An exposed β-strand poses an awkward chemical problem for a binder. Its backbone offers hydrogen bonds that water already satisfies, so a partner has to replace them in good geometry while also covering the greasy side chains nearby. The target here was a bacterial endonuclease NucS C-terminal domain-containing protein, and the starting design was a 67-residue minibinder. All structures and binding effects described here were computed, and none was measured.

Target sequence: MSSNFRLYQKGVDPVPIYKDSNENSENDSESPEIDFNEENNQEFAYEKDLQNFLSKNLELIEPGLSLFVDGDINGIEYPVGGRYIDLLALDKNGNYVVIELKVSKGYDRVIGQLLRYMAWIEQNQAEKDQIVRGMIICKKVSGDLKLACSKIQDVSLFEYELSISLRPIQ

Starting binder: QNVRRYRFEINFRLRGDDGKTTFRLRVIPVIEVSADLDEEEEEEELLEEAKEEFRYVLRTVGRLKLQ

Predicted starting complex, target first:
Amino acid sequence: MSSNFRLYQKGVDPVPIYKDSNENSENDSESPEIDFNEENNQEFAYEKDLQNFLSKNLELIEPGLSLFVDGDINGIEYPVGGRYIDLLALDKNGNYVVIELKVSKGYDRVIGQLLRYMAWIEQNQAEKDQIVRGMIICKKVSGDLKLACSKIQDVSLFEYELSISLRPIQ
Amino acid sequence: QNVRRYRFEINFRLRGDDGKTTFRLRVIPVIEVSADLDEEEEEEELLEEAKEEFRYVLRTVGRLKLQ
């Protein structure tokens, strides 16, 4: 996709013109008008875009990881007894991976939620020789979450970081 | 004719328990704007439009499939 953007100038440009940029500038960016903290609505938009992005790029997280698909049903917002898993995946060995995303700080109570979903898949869907694992991807991992997960073998923790800046050039 | 260029920098990282980055995405679109340096009022309007284009880019990043 071409993503080179040019803002519309009133009275000069009839249509915005976009240009792709290949150059990275490592400058001290001071006070860009747009940052992550100014747009609280962005957290919900980021979560949906993060979920969709990860659903299409699971293999980049773990080689061989793919989105679960069964006919017209896929692993995005996968239903489990009146609740929904954020992402349900299969690893390279055919084992289930239950993935929970949190836009904000992940607390240890999310483990109970994850384990319940893992148990539902194990009891209602997985074959006897299939293993069910979990992943928690959140913006920040609380100390309590990290401690609790250190006692759980089948759960992996990830932190995501999204930063966005706008800087004038020249 | 002066052209003002703006650079969006979008960084996404995913880090595991070992503290190593397992995935990184960096998107750097450039926005070019023709602007009259004597009209500071238009800079505020241009910035608001850049915020809208930024939201568009963020939604597009969410739809990308990387090789």

In the starting model, the binder's first strand and the following loop ran alongside the target from Leu157 to Ile169. Its second strand, helix and tail covered neighboring hydrophobic residues. Each mutant was compared with the baseline, the best design up to that point. Below, residues belong to the binder unless labeled as the target's.

The first mutant combined Ile10Ala and Leu14Gln, and predicted affinity fell. In the first strand, Ile10 had rested against target Ile164, and Leu14 against target Ile61, Phe158 and Tyr160. The mutant could not be placed with confidence, so its contacts are unknown. Shrinking one hydrophobic side chain and making another polar probably weakened the packing, though their effects cannot be separated.

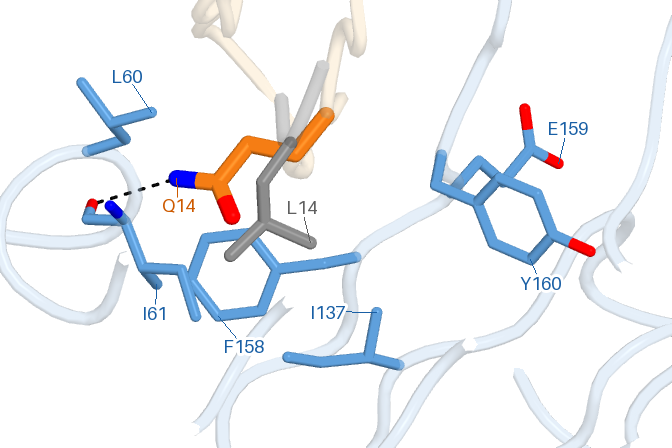
Leu14Gln near target Ile61, Phe158 and Tyr160, with the old side chain gray, the new one orange and target residues blue. Only one of the repeated predictions is pictured each time, with dashes for its possible hydrogen bonds; the text follows the consensus of the predictions, so the two can differ.

Ala50Val, in the helix, was predicted to be harmless. Alanine had only grazed target Leu7 and Leu166, while valine settled against Leu166 as the pose shifted. The extra bulk apparently fit but brought no benefit, and the baseline stayed.

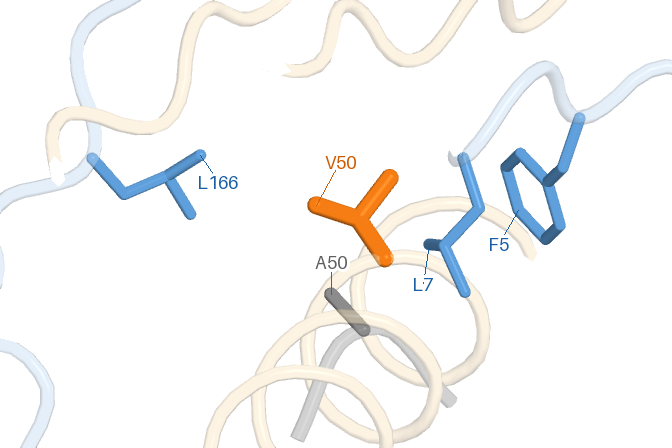
Ala50Val with target Phe5, Leu7 and Leu166.

Tyr6Phe with Arg7Ala ranked about level with the baseline and was not kept. Phenylalanine covered target Leu166 and Pro168 as tyrosine had, and alanine preserved both the backbone bond to target Arg167 and the contact with target Ile169. Neither the hydroxyl nor the long charged side chain seemed essential. In the shifted pose, Ile28 gained a backbone bond to target Tyr8, while Arg5 came near the like charge of target Arg6.

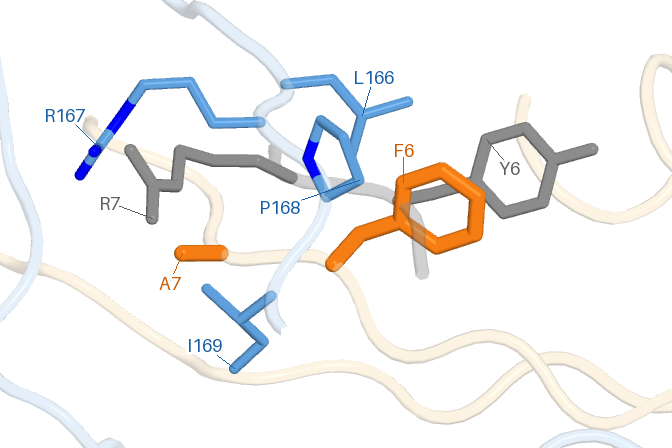
Tyr6Phe and Arg7Ala beside target Leu166 through Ile169, with the old binder laid onto the new pose.

Arg15Lys, Leu47Gly and Arg59Lys together left predicted affinity essentially unchanged. Lys15 kept the positive charge and the backbone bond to target Glu159, and also leaned on target Glu161. In the helix, positions 47 and 59 lost their faint contacts with target Leu166 and Asp49, respectively, so there had probably been little to lose. The baseline stood.

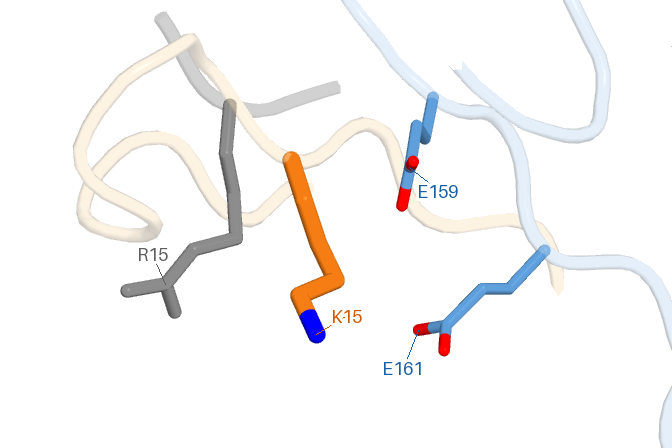
Arg15Lys near target Glu159 and Glu161.

For Phe23Glu, in the second strand, the predicted effect was neutral. The ring had lain against target Phe53 and Leu60, whereas glutamate merely brushed Leu60. Putting a charge beside a greasy patch would usually be costly. The pose shifted and Phe54 reached target Phe36, which may have compensated, but the mutation was not adopted.

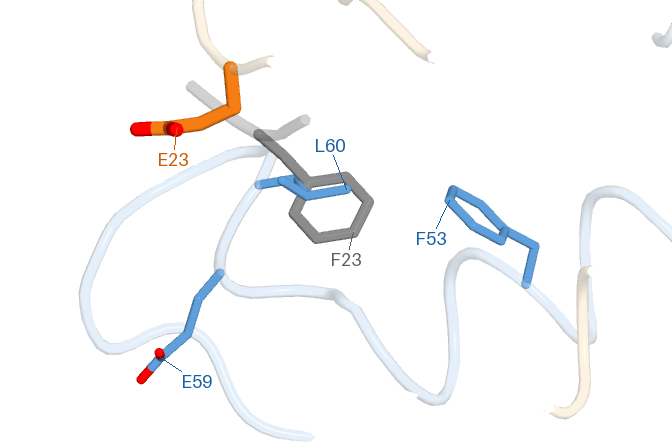
Phe23Glu with target Phe53, Glu59 and Leu60.

Asp17Glu was expected to enhance affinity greatly, and it became the baseline. In the loop after the first strand, aspartate had touched target Leu157 and paired with its backbone. Glutamate kept these interactions, added a side-chain hydrogen bond to that backbone and reached target Ser156. The charge was the same, so the extra methylene probably supplied the reach needed to secure this end of the pairing. The pose also adjusted, bringing Thr22 against target Ile61 and Phe23 against target Leu54.

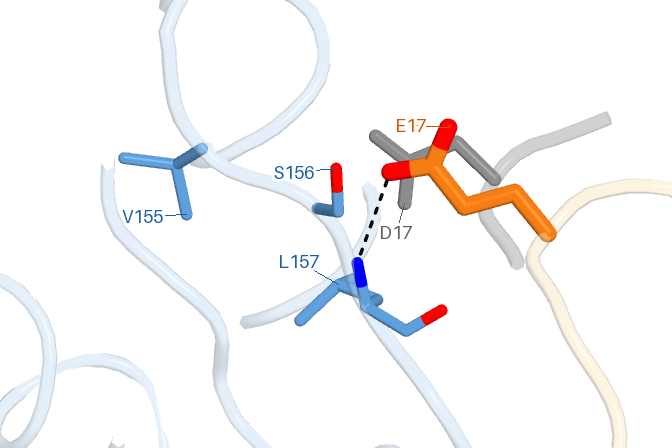
Asp17Glu beside target Val155, Ser156 and Leu157.

Asn11Val with Lys51Glu ranked far lower than this new baseline. In the first strand, valine retained the backbone bond to target Ser163. In the helix, Lys51 had lain against target Phe36 and Phe44, and glutamate made no lasting contact. Lysine's long hydrocarbon stem may suit those rings better, but the pose also moved and Glu17 lost target Ser156, so the cause remained uncertain.

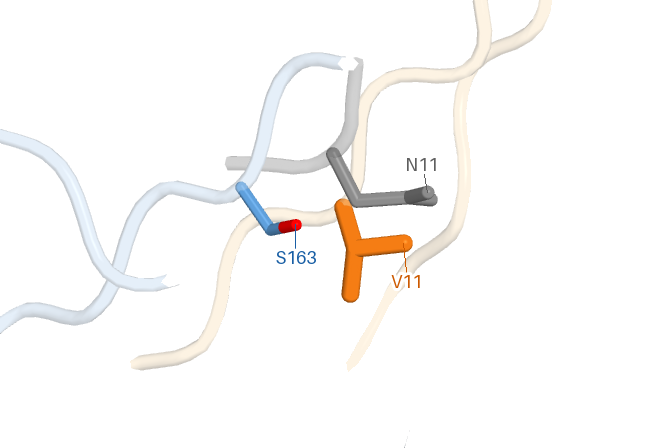
Asn11Val next to target Ser163.

Arg7Ile with Phe8Ile was predicted to be harmful. Ile7 kept its backbone bond, removed a like-charge encounter with target Arg167 and reached target Pro16, all of which looked favorable. However, Phe8 had covered target Ile164 and Leu166, and Ile8 met target Phe5 instead. In the shifted pose, Glu17 lost its side-chain bond to target Leu157. A new salt bridge from Glu9 to target Arg167 evidently did not make up the difference.

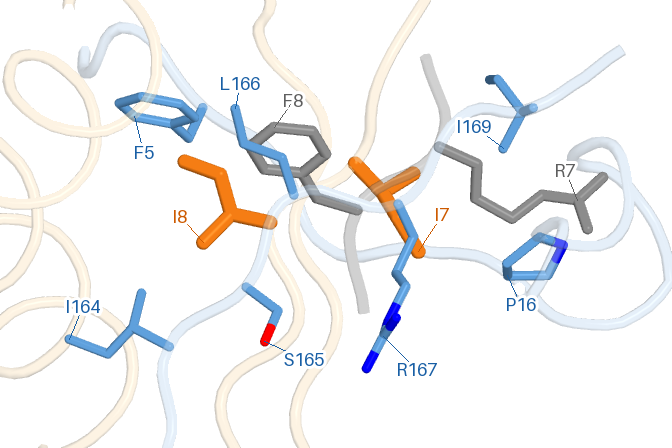
Arg7Ile and Phe8Ile with target Phe5, Pro16 and Ile164 through Arg167, the old binder laid onto the new pose.

With Glu9Arg and Pro29Gly, predicted affinity rose, and both were carried forward. Arg9 preserved the backbone bond to target Ser165 and formed a salt bridge with target Asp28, in an acidic stretch that should welcome a positive charge. Position 29, in the second strand, had no stable target contact before or after. Removing proline could still have helped by freeing the backbone, so the credit belongs to the pair.

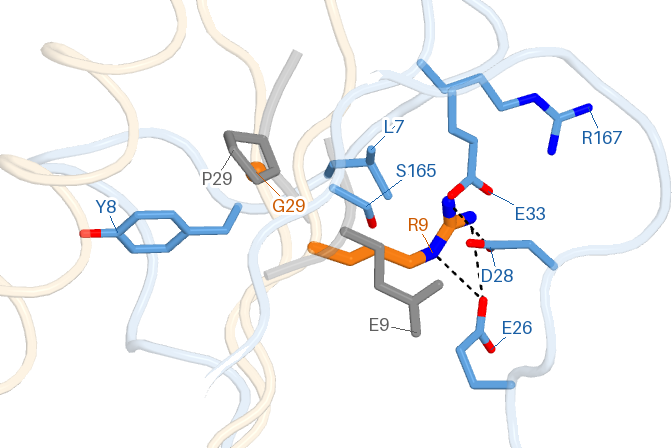
Glu9Arg and Pro29Gly with target Leu7, Tyr8, Glu26, Asp28, Glu33, Ser165 and Arg167.

The predicted effect of Arg9Glu, Thr22Val and Phe23Ala was negative. Restoring glutamate broke the bridge to target Asp28. Val22 added target Ile61 to its contact with target Phe158, but Ala23 gave up target Phe53 and Leu54, keeping only Leu60. Since the Phe23 ring had been dispensable earlier, the charge reversal is a reasonable suspect, although it was not tested alone.

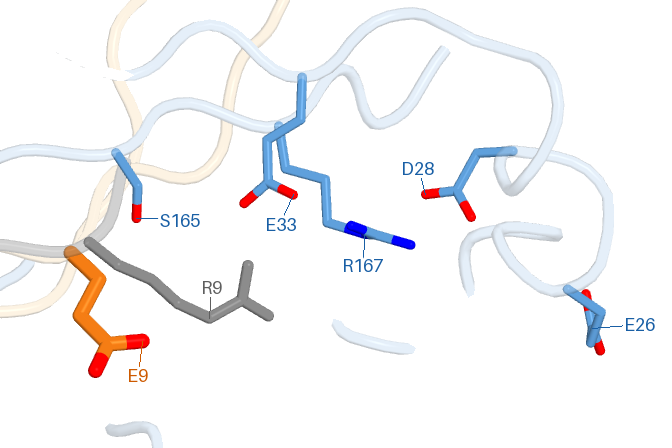
Arg9Glu among target Glu26, Asp28, Glu33, Ser165 and Arg167.

Asn11Val and Lys51Glu returned alongside Val61Ala, and the mutant ranked about the same as the baseline, which stayed. Val11 again held the backbone bond to target Ser163, while Glu51 left target Phe44 and only skimmed target Ala45 and Tyr46. In the helix, Val61 had touched target Val15 and Ile17, whereas alanine met target Phe53 and made a backbone hydrogen bond to target Lys56. Either this offset the other mutations or their earlier cost depended on the baseline.

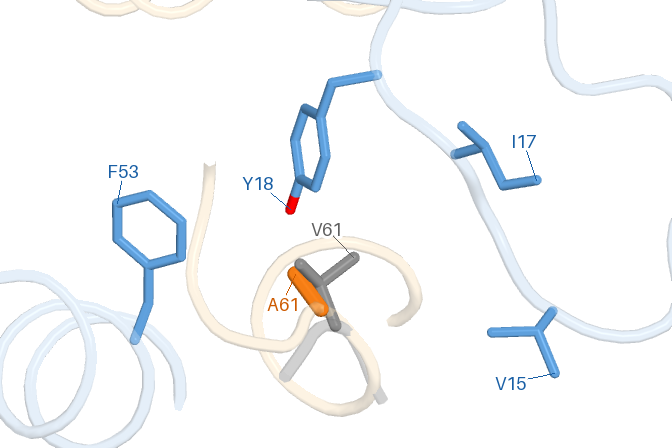
Val61Ala with target Val15, Ile17, Tyr18 and Phe53.

Tyr6Trp, Arg7Ala and Ile28Asn ranked higher and together became the baseline. Tryptophan offered a broader ring to the same target residues, Leu166, Arg167 and Pro168, and Ala7 kept the backbone pairing. Position 28 moved from touching target Leu7 to pairing with the backbone of target Tyr8. As the pose shifted, Val30 and Glu32 also paired with target Arg6 and Asn4, so the second strand now lay along another target strand. That plausibly explains the gain, which came despite Arg9 losing its salt bridge, but no single mutation can claim it.

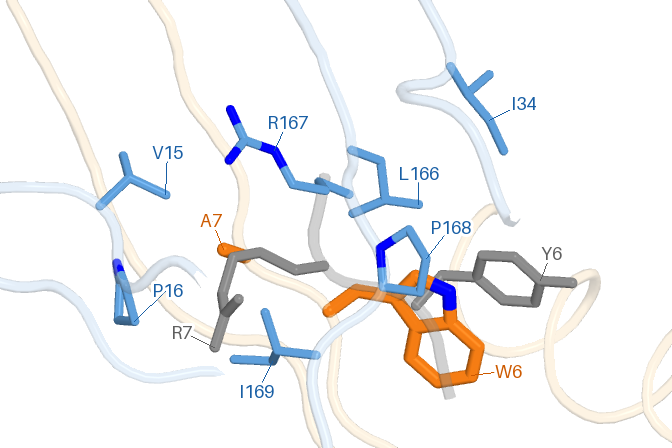
Tyr6Trp and Arg7Ala near target Val15, Pro16, Ile34 and Leu166 through Ile169.

Phe8Ile, now alone, was expected to reduce affinity sharply. Phenylalanine had rested on target Leu7, while isoleucine touched target Phe5 and Leu166. Farther along, Glu17 lost its backbone pairing with target Leu157 and its contact with target Ser156. Both mutants carrying Ile8 had thus disturbed this distant loop, suggesting that the flat ring helped seat the whole strand in a way a branched side chain could not.

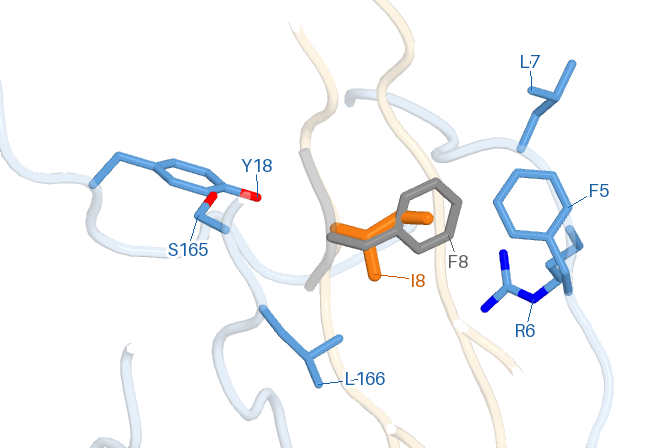
Phe8Ile with target Phe5, Arg6, Leu7, Tyr18, Ser165 and Leu166.

Predicted affinity also fell steeply for Asn11Val with Leu64Val. The backbone bond to target Ser163 survived once more. In the tail, Leu64 had made a backbone hydrogen bond to target Asn57, but valine only brushed that residue and target Lys56. Phe12 lost target Leu162, and Glu17 lost target Ser156. Val11 had been tolerated in one combination, so the loosened tail may have mattered, though neither mutation was isolated.

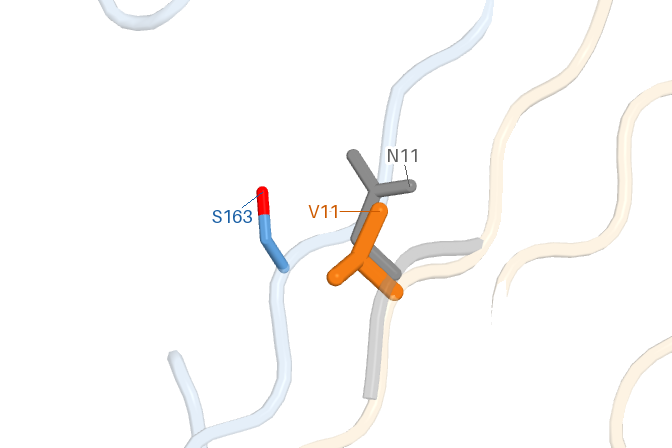
Asn11Val beside target Ser163.

Phe12Leu with Val61Ala ranked lower. In the middle of the first strand, Phe12 had spanned target Leu50, Tyr160 and Leu162, and the smaller leucine no longer reached Leu50. Ala61 sat closer to target Phe53 than valine had, but the pose shifted and Val30 and Glu32 lost their backbone pairing. An underfilled hydrophobic patch is a plausible reason, with the caveat that both mutations came together.

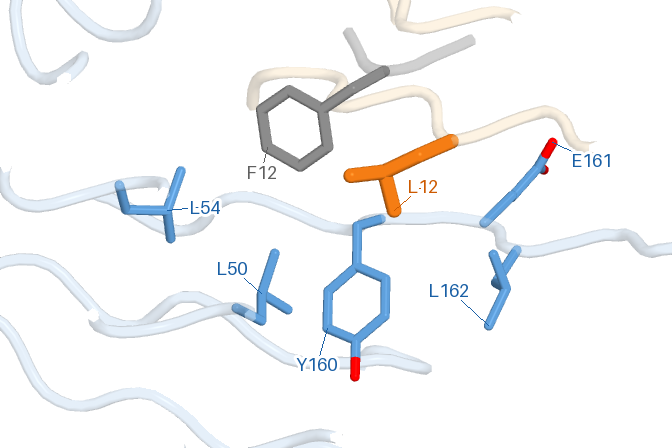
Phe12Leu with target Leu50, Leu54, Tyr160, Glu161 and Leu162.

The combination of Glu49Asp, Arg59Ala and Leu64Phe was predicted to be very harmful. In the helix, Glu49 had touched target Met1 and hydrogen-bonded to target Ser3, while the shorter aspartate kept only Met1. Position 59 remained marginal. Phe64 abandoned the bond to target Asn57 for contacts with target Phe5 and Leu7, and Gly62 lost its bonds to target Asn52 and Phe53. The large ring may have pulled the tail out of place, compounding the loss at Ser3.

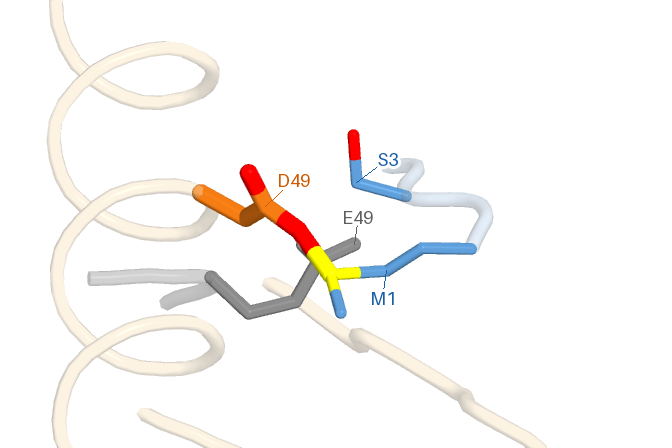
Glu49Asp near target Met1 and Ser3.

Thr22Ile with Val27Ala had a strongly negative predicted effect. Locally, both second-strand mutations looked useful: Ile22 added target Phe158 to its contact with target Ile61, and Ala27 met target Phe5 where valine had only grazed target Leu7. But the pose shifted, and Asn28, Val30 and Glu32 all lost their backbone pairing. Alanine favors strands less than valine does, which may have contributed. The added hydrophobic contact apparently could not pay for an unzipped strand.

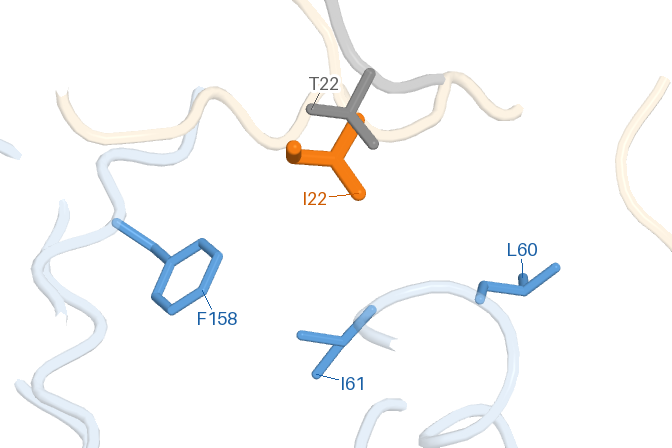
Thr22Ile with target Leu60, Ile61 and Phe158, the old binder laid onto the new pose.

The best design overall therefore carried Tyr6Trp, Arg7Ala, Glu9Arg, Asp17Glu, Ile28Asn and Pro29Gly. It ranked far higher than the start, and its interface was predicted with confidence.

Final binder: QNVRRWAFRINFRLRGEDGKTTFRLRVNGVIEVSADLDEEEEEEELLEEAKEEFRYVLRTVGRLKLQ

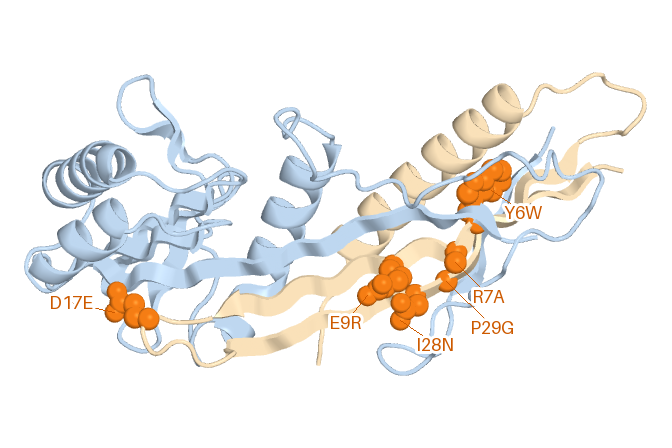
The final complex, with the target pale blue, the binder pale orange and the side chains that differ from the start as orange spheres.

For this target, the predictions favor a binder that pairs with two strands. Its odd-numbered positions from 5 to 17 follow the backbone from target Ile169 to Leu157, while positions 28, 30, 32 and 34 follow target Tyr8 to Ser2. Between the first strand's backbone bonds, the models favor hydrophobic side chains: an aromatic at 6, phenylalanine at 8 and 12, isoleucine at 10 and leucine at 14. Position 7 can be small. Glutamate at 17 has the clearest individual support, probably because it reaches the backbone of target Leu157. Arg9, Asn28 and Gly29 are favored only as parts of combinations, and Arg9's salt bridge did not persist.

The predictions also lean toward keeping Glu49 near target Ser3 and Leu64 near target Asn57, while positions 23 and 50 looked more forgiving. They argue against isoleucine at 8, against trimming the first strand's hydrophobic side chains, and against gaining local packing at the expense of backbone pairing elsewhere.